# Fitting a minibinder to an MnmC-like methyltransferase domain

This site mixes aromatic rings with acidic and basic side chains, spread over strands and their neighbouring loops and helices. A binder has to cover the greasy patches without stranding a charge or polar group away from water. The target is an MnmC-like methyltransferase domain-containing protein from an unclassified Mesorhizobium, possibly just one domain of it, and the binder is a 65-residue miniprotein. Every structure and outcome here is predicted by computation, and none is measured.

Target sequence: MHLSIEPLNGVKGLPLGSSKATVRSFFSGELKVFRRSPTSVPADHWPDLGVFAYYKADGALEALEFTSPAILELGGASLFPISMEVALRFLRQTDPHVKVEIDSAISNALGISIWTAIGKEADSQVETLLLFGAGYYG

Starting binder: KTYKIDFMKRLRGKKENSKEMEKFISMLRIINGSYVSEEYFDEIMEEAEKFGLKDSIKIIDEEED

Co-folded model of the target and the binder:
Amino acid sequence: MHLSIEPLNGVKGLPLGSSKATVRSFFSGELKVFRRSPTSVPADHWPDLGVFAYYKADGALEALEFTSPAILELGGASLFPISMEVALRFLRQTDPHVKVEIDSAISNALGISIWTAIGKEADSQVETLLLFGAGYYG
Amino acid sequence: KTYKIDFMKRLRGKKENSKEMEKFISMLRIINGSYVSEEYFDEIMEEAEKFGLKDSIKIIDEEED
Repeated sequence: MHLSIEPLNGVKGLPLGSSKATVRSFFSGELKVFRRSPTSVPADHWPDLGVFAYYKADGALEALEFTSPAILELGGASLFPISMEVALRFLRQTDPHVKVEIDSAISNALGISIWTAIGKEADSQVETLLLFGAGYYG
Repeated sequence: KTYKIDFMKRLRGKKENSKEMEKFISMLRIINGSYVSEEYFDEIMEEAEKFGLKDSIKIIDEEED
């Protein structure tokens, strides 16, 4: 599925803060539900799209997480699928305060984080991209 | 009934993982430690069998719905 990222605001046609019903109408196909903990708000997963949706206690969409086969663009440039190296270069050029770890990077200015299981090898691919709203990390 | 799943990440050094297997493993990494329905768990285990991963996934807690 092709999606256009609107940093801090969601994807084109589906803003953060949307109701669970709106989110479930926007995405199609098989839907799986899971919880991260016994007390967490249930999250949604569309395996065929490579989309996870996470909600606040009031049911408002607070974050989207993407895997293969999702296809993401930002400002006309491809952002997923992408290598960790290219993604990090983009994040650093756009956000001078990006927080970089061995296997991840977080840009609070953009509301984007990236992750890979195999660390920062030069040709490592981004395995997941999380799109979140302002204040998600504090 | 819901199940808390545990996925053992002991796949370092496996050079011959197919792209479909790697996609499944990535999904397991995201939902690791999460609670899934019995139906969803059965589907996960069915997929895991195709890749020889059934022994890498365990139920570590149960919750009545």

In the starting model, the binder's first helix lays M27, I30 and I31 against the target's H45, F52 and F34, while S26 and R29 engage the target's E127. The binder's second strand runs beside the target's R35, and its second helix meets the target's K32. Each variant changes the binder in the best design so far and is compared with that design.

## 1. S34->T and E63->N

Together, S34->T and E63->N bring a large predicted loss. Binder S34, in the second strand, had rested against the target's F34, and E63, in the third, had formed a salt bridge with the target's R35. Threonine adds a methyl group and asparagine removes a charge, but the variant cannot be placed reliably on the target, and neither substitution can be singled out. The starting design stays.

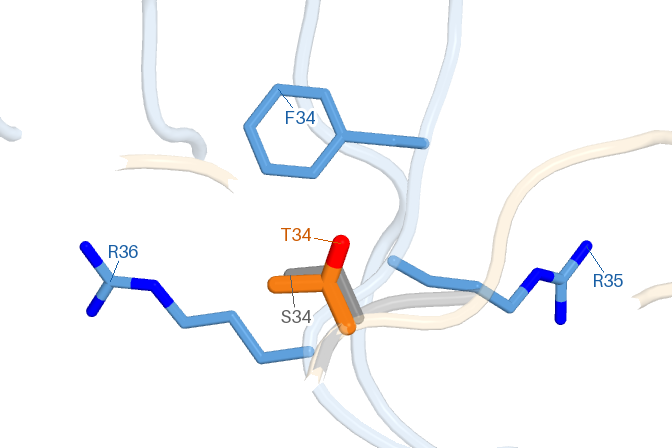
S34->T beside target F34, R35 and R36, with the old side chain in gray, the new one in orange and target residues in blue. Only one of the repeated predictions is pictured each time, with dashes for its possible hydrogen bonds; the description keeps to bonds found in a majority of the models.

## 2. Y40->W

The predicted effect of Y40->W is strongly positive. From the binder's second helix, tyrosine lay against the target's K32. Tryptophan keeps that contact and extends to the target's V33, F34 and H45. Its broader double ring probably covers nonpolar strand surface that tyrosine left open. W40 is carried forward.

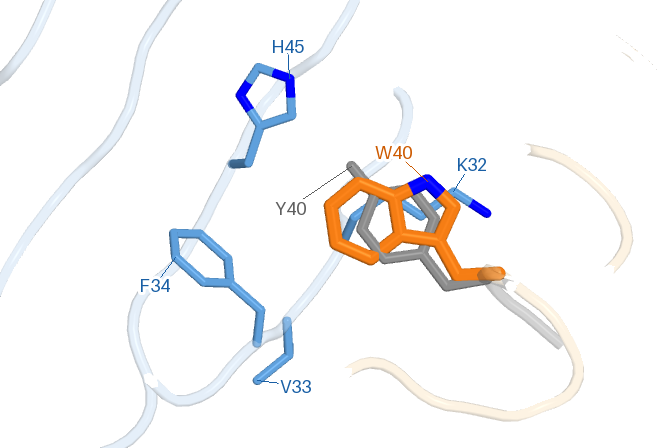
Y40->W with target K32, V33, F34 and H45.

## 3. I30->T

I30->T produces a large predicted loss. This isoleucine in the first helix sat against the target's F52, E65 and T128, with its backbone hydrogen-bonded to the target's R36. With threonine, no dependable binding geometry emerges. A plausible reason is that a hydroxyl next to a phenyl ring gives up water and gets little in return. I30 stays.

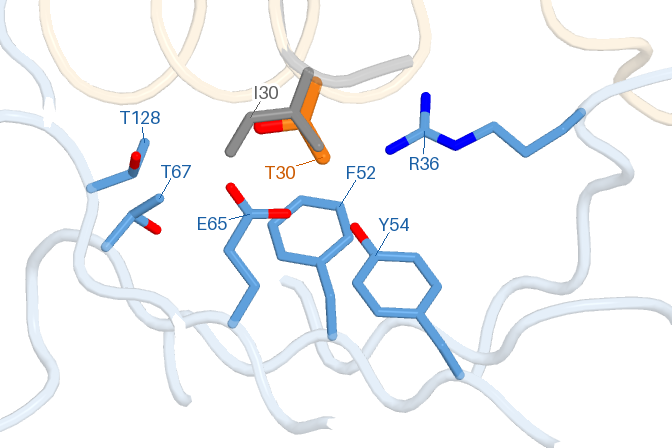
I30->T, with the variant laid onto the earlier design's pose, among target R36, F52, E65 and T128.

## 4. E22->Y

E22->Y gives a predicted gain. The glutamate, in the first helix, had no lasting partner on the target. Tyrosine leans against S68 in a target loop, and binder S26, a helical turn away, now meets the target's T67. The ring seems to extend the interface along this loop. Y22 joins W40 in the best design so far.

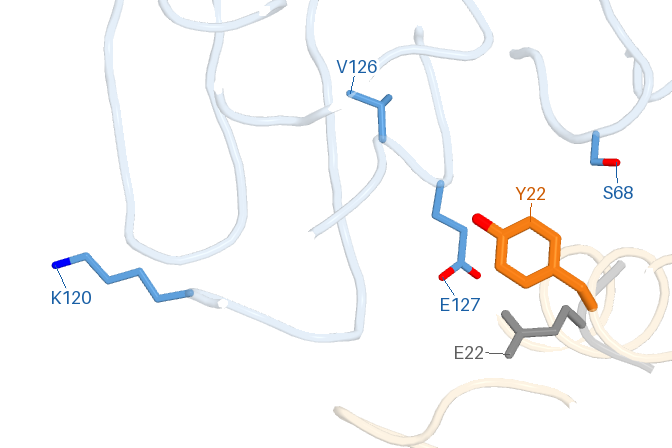
E22->Y near target S68, K120, V126 and E127.

## 5. I30->V and E63->S

For I30->V with E63->S, the predicted effect is positive. Valine keeps the backbone hydrogen bond to the target's R36 and the contact with its F52, but no longer reaches its E65 or T128. Binder E63 had by now been lying against the target's P38, and serine only grazes the target's R35 and P38.

Thinner contacts do not explain a gain, and the credit cannot be divided. Still, valine has nearly the shape of threonine, so the contrast with variant 3 suggests that position 30 needs to be nonpolar. Both substitutions are kept.

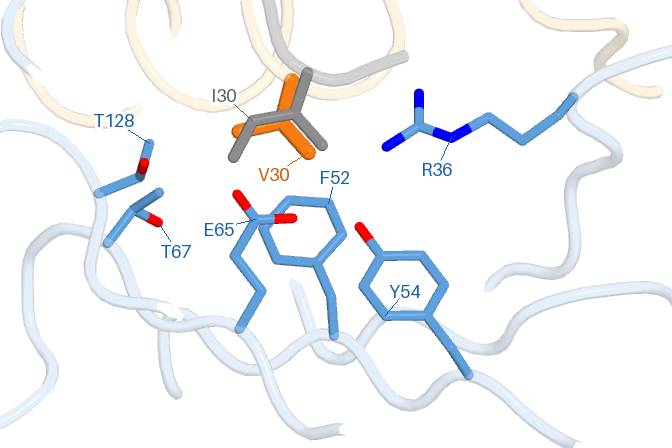
I30->V among target R36, F52, E65 and T128.

## 6. Y35->V

A predicted loss follows Y35->V. In the binder's second strand, tyrosine paired backbone to backbone with the target's R35 and covered its loop residues S37 and P38. Valine preserves the pairing and the P38 contact but misses S37. Binder V30 and S34 also lose their hydrogen bonds to the target's R36, and W40 slips off the target's V33. Although valine suits strands, the larger ring apparently helps seat this whole region. Y35 is retained.

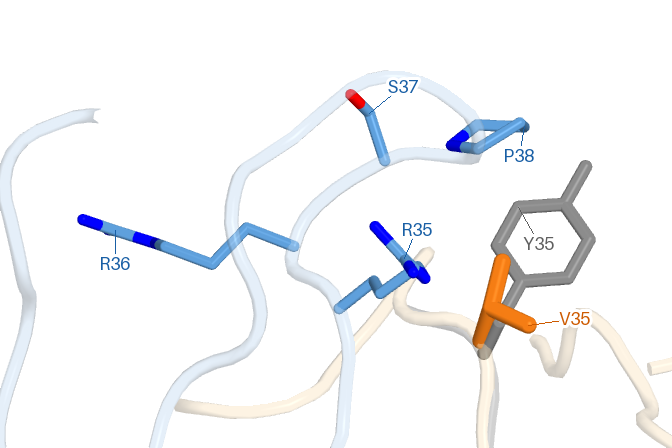
Y35->V alongside target R35, R36, S37 and P38.

## 7. R29->I and Y35->P

The predicted effect of R29->I with Y35->P is strongly negative. Binder R29, in the first helix, had stretched across the target's W115 and A117 and made a salt bridge with its E127. Isoleucine cannot supply that charge. Proline at binder position 35 removes both the ring and the backbone NH available for pairing with the target's R35. Either change could account for the lack of a trustworthy complex, and neither is kept.

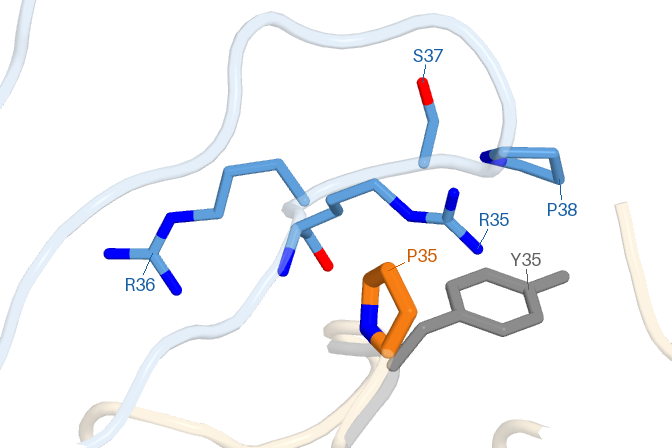
Y35->P, with the variant laid onto the earlier design's pose, beside target R35, R36, S37 and P38.

## 8. K23->R

K23->R leaves the prediction essentially unchanged. The lysine, in the first helix, formed a salt bridge with the target's D48 and touched its P69. Arginine gives up the bridge and lies along the target's S68 and P69. Keeping a charge evidently does not guarantee keeping its partner, though here the exchange appears even. K23 stays.

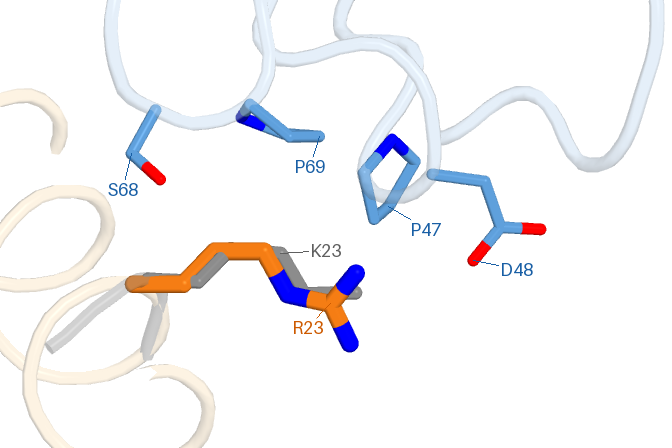
K23->R near target P47, D48, S68 and P69.

## 9. I25->V

With I25->V, the predicted effect is neutral. Both side chains only brush the target's E127 from the first helix, so removing a carbon probably changes little at the interface. A salt bridge appears between binder K15 and the target's D123, without a net benefit. The design keeps I25.

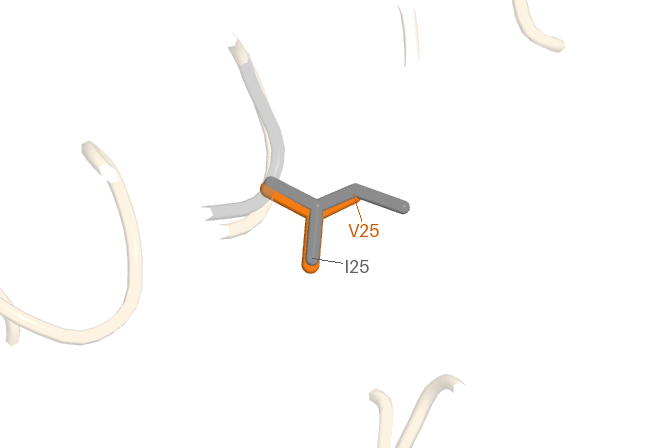
I25->V, with no target residue close enough to be drawn.

## 10. S34->A and Y35->V

Pairing S34->A with Y35->V yields a predicted loss. Alanine still meets the target's F34 but lacks serine's hydrogen bond to its R36, and valine again misses its S37. Binder V30 loses the target's R36 and W40 loses its V33, while binder K4 picks up its P38. Since Y35->V is unfavorable alone, this says little about alanine. Both substitutions are dropped.

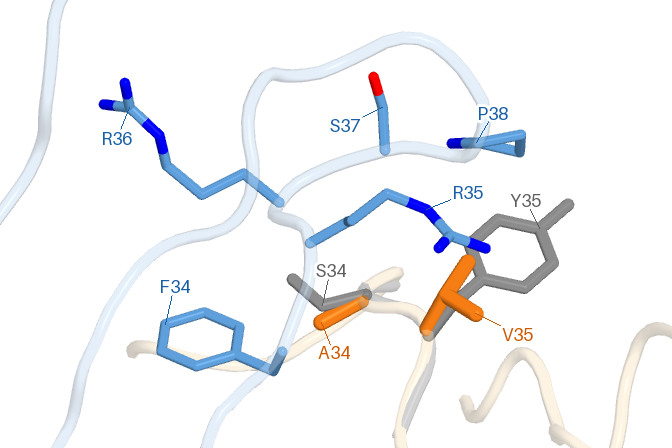
S34->A and Y35->V with target F34, R35, R36, S37 and P38.

## 11. W40->I

W40->I causes a large predicted loss. Tryptophan had spanned the target's K32, V33, F34 and H45, and with isoleucine the model finds no convincing placement. Taken with variant 2, this suggests that being nonpolar is not enough here, and that the patch calls for a broad, flat ring. W40 remains.

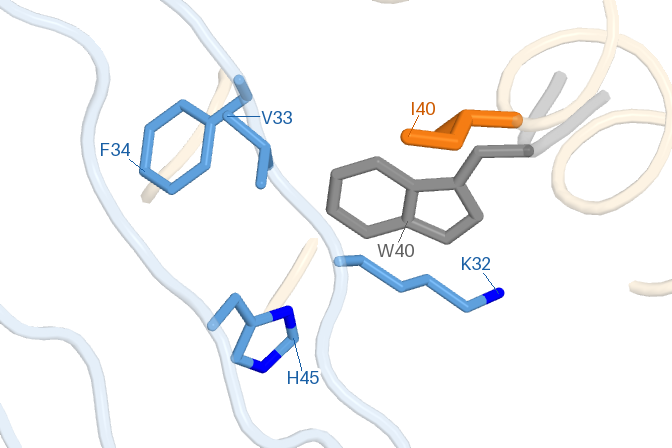
W40->I against target K32, V33, F34 and H45.

## 12. R29->A

For R29->A, the predicted effect is strongly negative. Alanine holds none of arginine's contacts with the target's W115, A117 and E127. Binder S26 also lets go of that glutamate, and W40 of the target's V33. New contacts from binder V30 to target T128 and from binder I31 to target F52 do not compensate. Arginine probably serves both as a charged partner and as a long surface against the tryptophan, and it is retained.

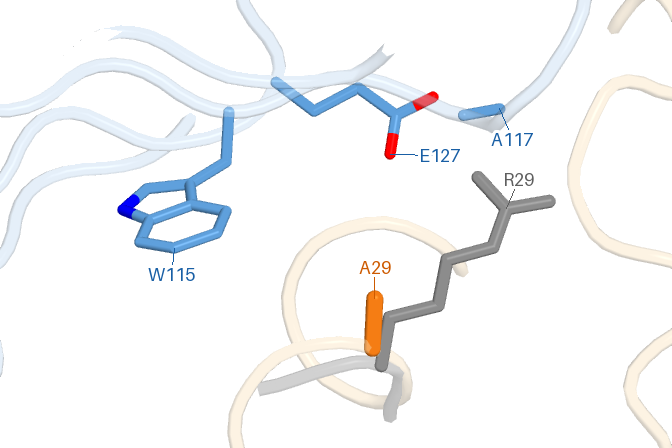
R29->A facing target W115, A117 and E127.

## 13. I31->L and S34->A

I31->L and S34->A together give a predicted loss. In the first helix, leucine keeps isoleucine's contact with the target's F34 and adds its F52, while binder R12 reaches the target's I118. However, binder positions 34 and 30 both lose their hydrogen bonds to the target's R36, and W40 leaves its V33. Those losses may outweigh the added packing, though neither substitution is tested alone. Neither is carried forward.

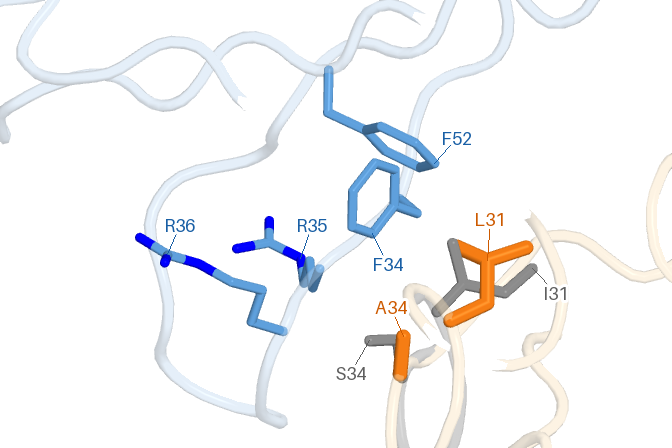
I31->L and S34->A with target F34, R35, R36 and F52.

## 14. Y22->N

A large predicted loss comes with Y22->N. Asparagine does not maintain tyrosine's contact with the target's S68, and binder R29 lies less closely against the target's E127. Like the original glutamate, this polar side chain finds no steady partner, which suggests that the ring's bulk matters. These modest contact changes do not fully explain the size of the loss. Y22 stays.

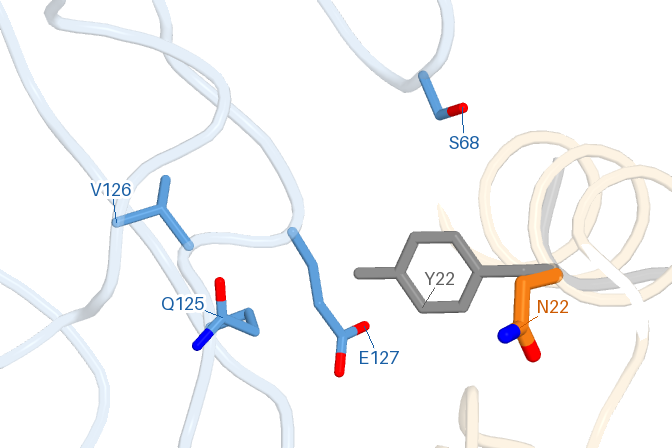
Y22->N near target S68, Q125, V126 and E127.

## 15. K23->S

K23->S makes no appreciable predicted difference. Serine abandons lysine's contacts with the target's D48 and P69, and instead nestles against its S68, with hydrogen bonds that include one to that residue's backbone. As with arginine, contact with the loop seems able to stand in for the salt bridge. The best design so far keeps K23.

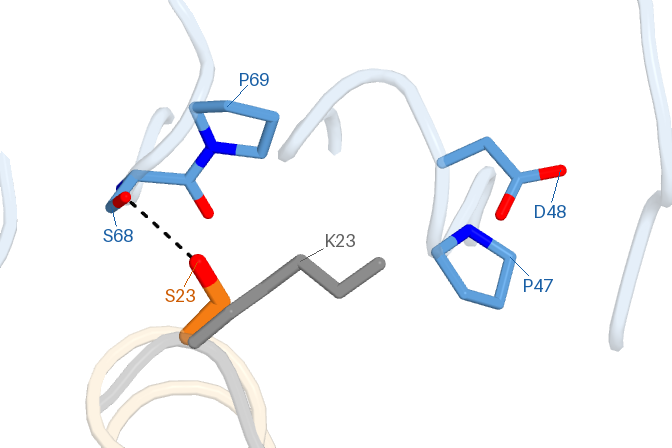
K23->S beside target P47, D48, S68 and P69.

## 16. G13->N and Y35->V

The combination of G13->N and Y35->V has a negative predicted effect. In a binder loop, glycine only skimmed the target's I118 and E121, whereas asparagine hydrogen-bonds to its E127. Binder R29 loses some contact with that same glutamate. Valine again misses the target's S37, and binder V30 and S34 lose their bonds to its R36. The new hydrogen bond does not appear to offset the missing tyrosine, and both substitutions are set aside.

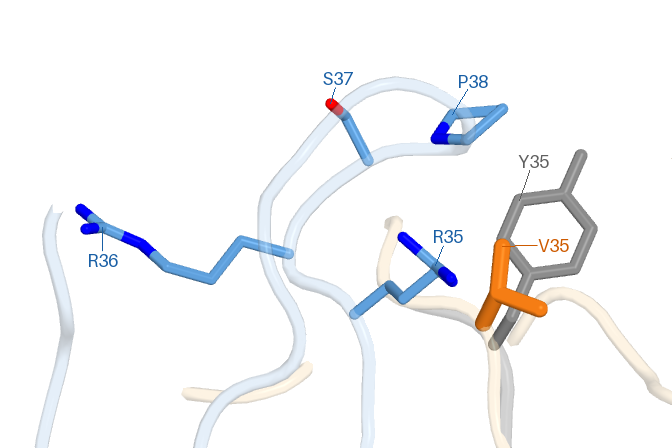
Y35->V next to target R35, R36, S37 and P38.

## 17. K9->E and Y35->V

K9->E with Y35->V results in a predicted loss. Binder position 9 lies in a loop and has no persistent target contact with either charge. The rest repeats variant 6: the binder loses its contact with the target's S37, its hydrogen bonds to R36 and its hold on V33. Valine is therefore the likelier cause, and neither substitution is kept.

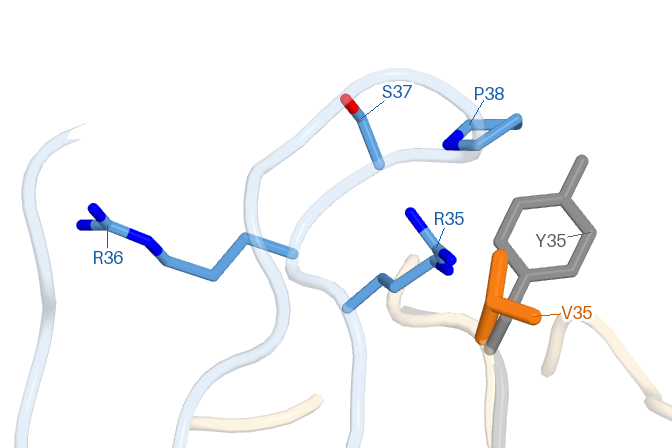
Y35->V and the target stretch R35, R36, S37 and P38.

## 18. I31->R

The predicted effect of I31->R is strongly negative. Isoleucine had rested on the target's F34, and with arginine the binder has no reliable placement. A long, charged side chain probably fits poorly among the aromatic rings here, particularly with the target's positive K32 and R36 nearby. I31 is retained.

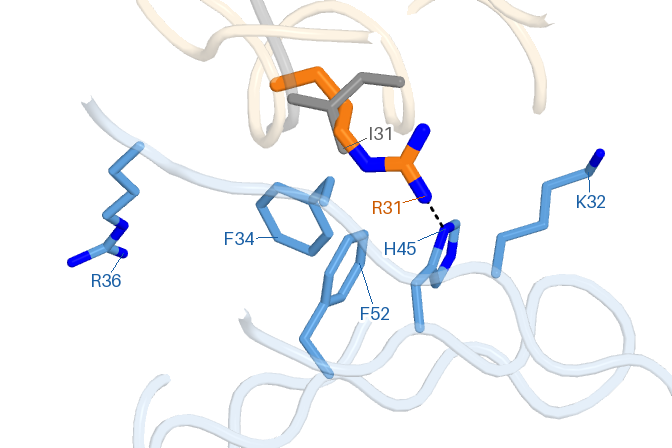
I31->R among target K32, F34, R36, H45 and F52.

## What this target wants from a binder

The best design overall is variant 5, which carries E22->Y, I30->V, Y40->W and E63->S. It shows a large predicted gain over the start, and its interface is modelled with confidence.

Final binder: KTYKIDFMKRLRGKKENSKEMYKFISMLRVINGSYVSEEWFDEIMEEAEKFGLKDSIKIIDESED

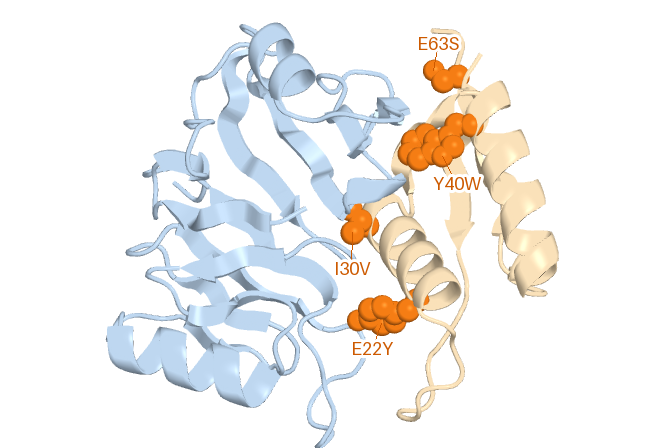
The whole final complex, with the target in pale blue, the binder in pale orange and the side chains that differ from the start as orange spheres.

The predictions favor aromatic rings at binder positions 22, 35 and 40: tyrosine against the target's S68, tyrosine over its S37 and P38, and tryptophan across its K32, V33, F34 and H45. They favor compact nonpolar side chains at binder positions 30 and 31, facing the target's F52 and F34, and arginine at 29, lying on the target's W115 and pairing with its E127.

The favored model also holds hydrogen bonds from binder S26 to target E127, from binder V30 and S34 to target R36, and between the backbones of binder Y35 and target R35. Binder positions 23 and 25 tolerate the substitutions tried, while the separate value of serine at 34 or 63 remains unresolved.

The changes to avoid, according to these predictions, are replacing the rings with smaller side chains, cutting back R29, and putting a hydroxyl or charge at binder position 30 or 31. A new contact elsewhere is no assurance of a predicted gain when these central ones are disturbed.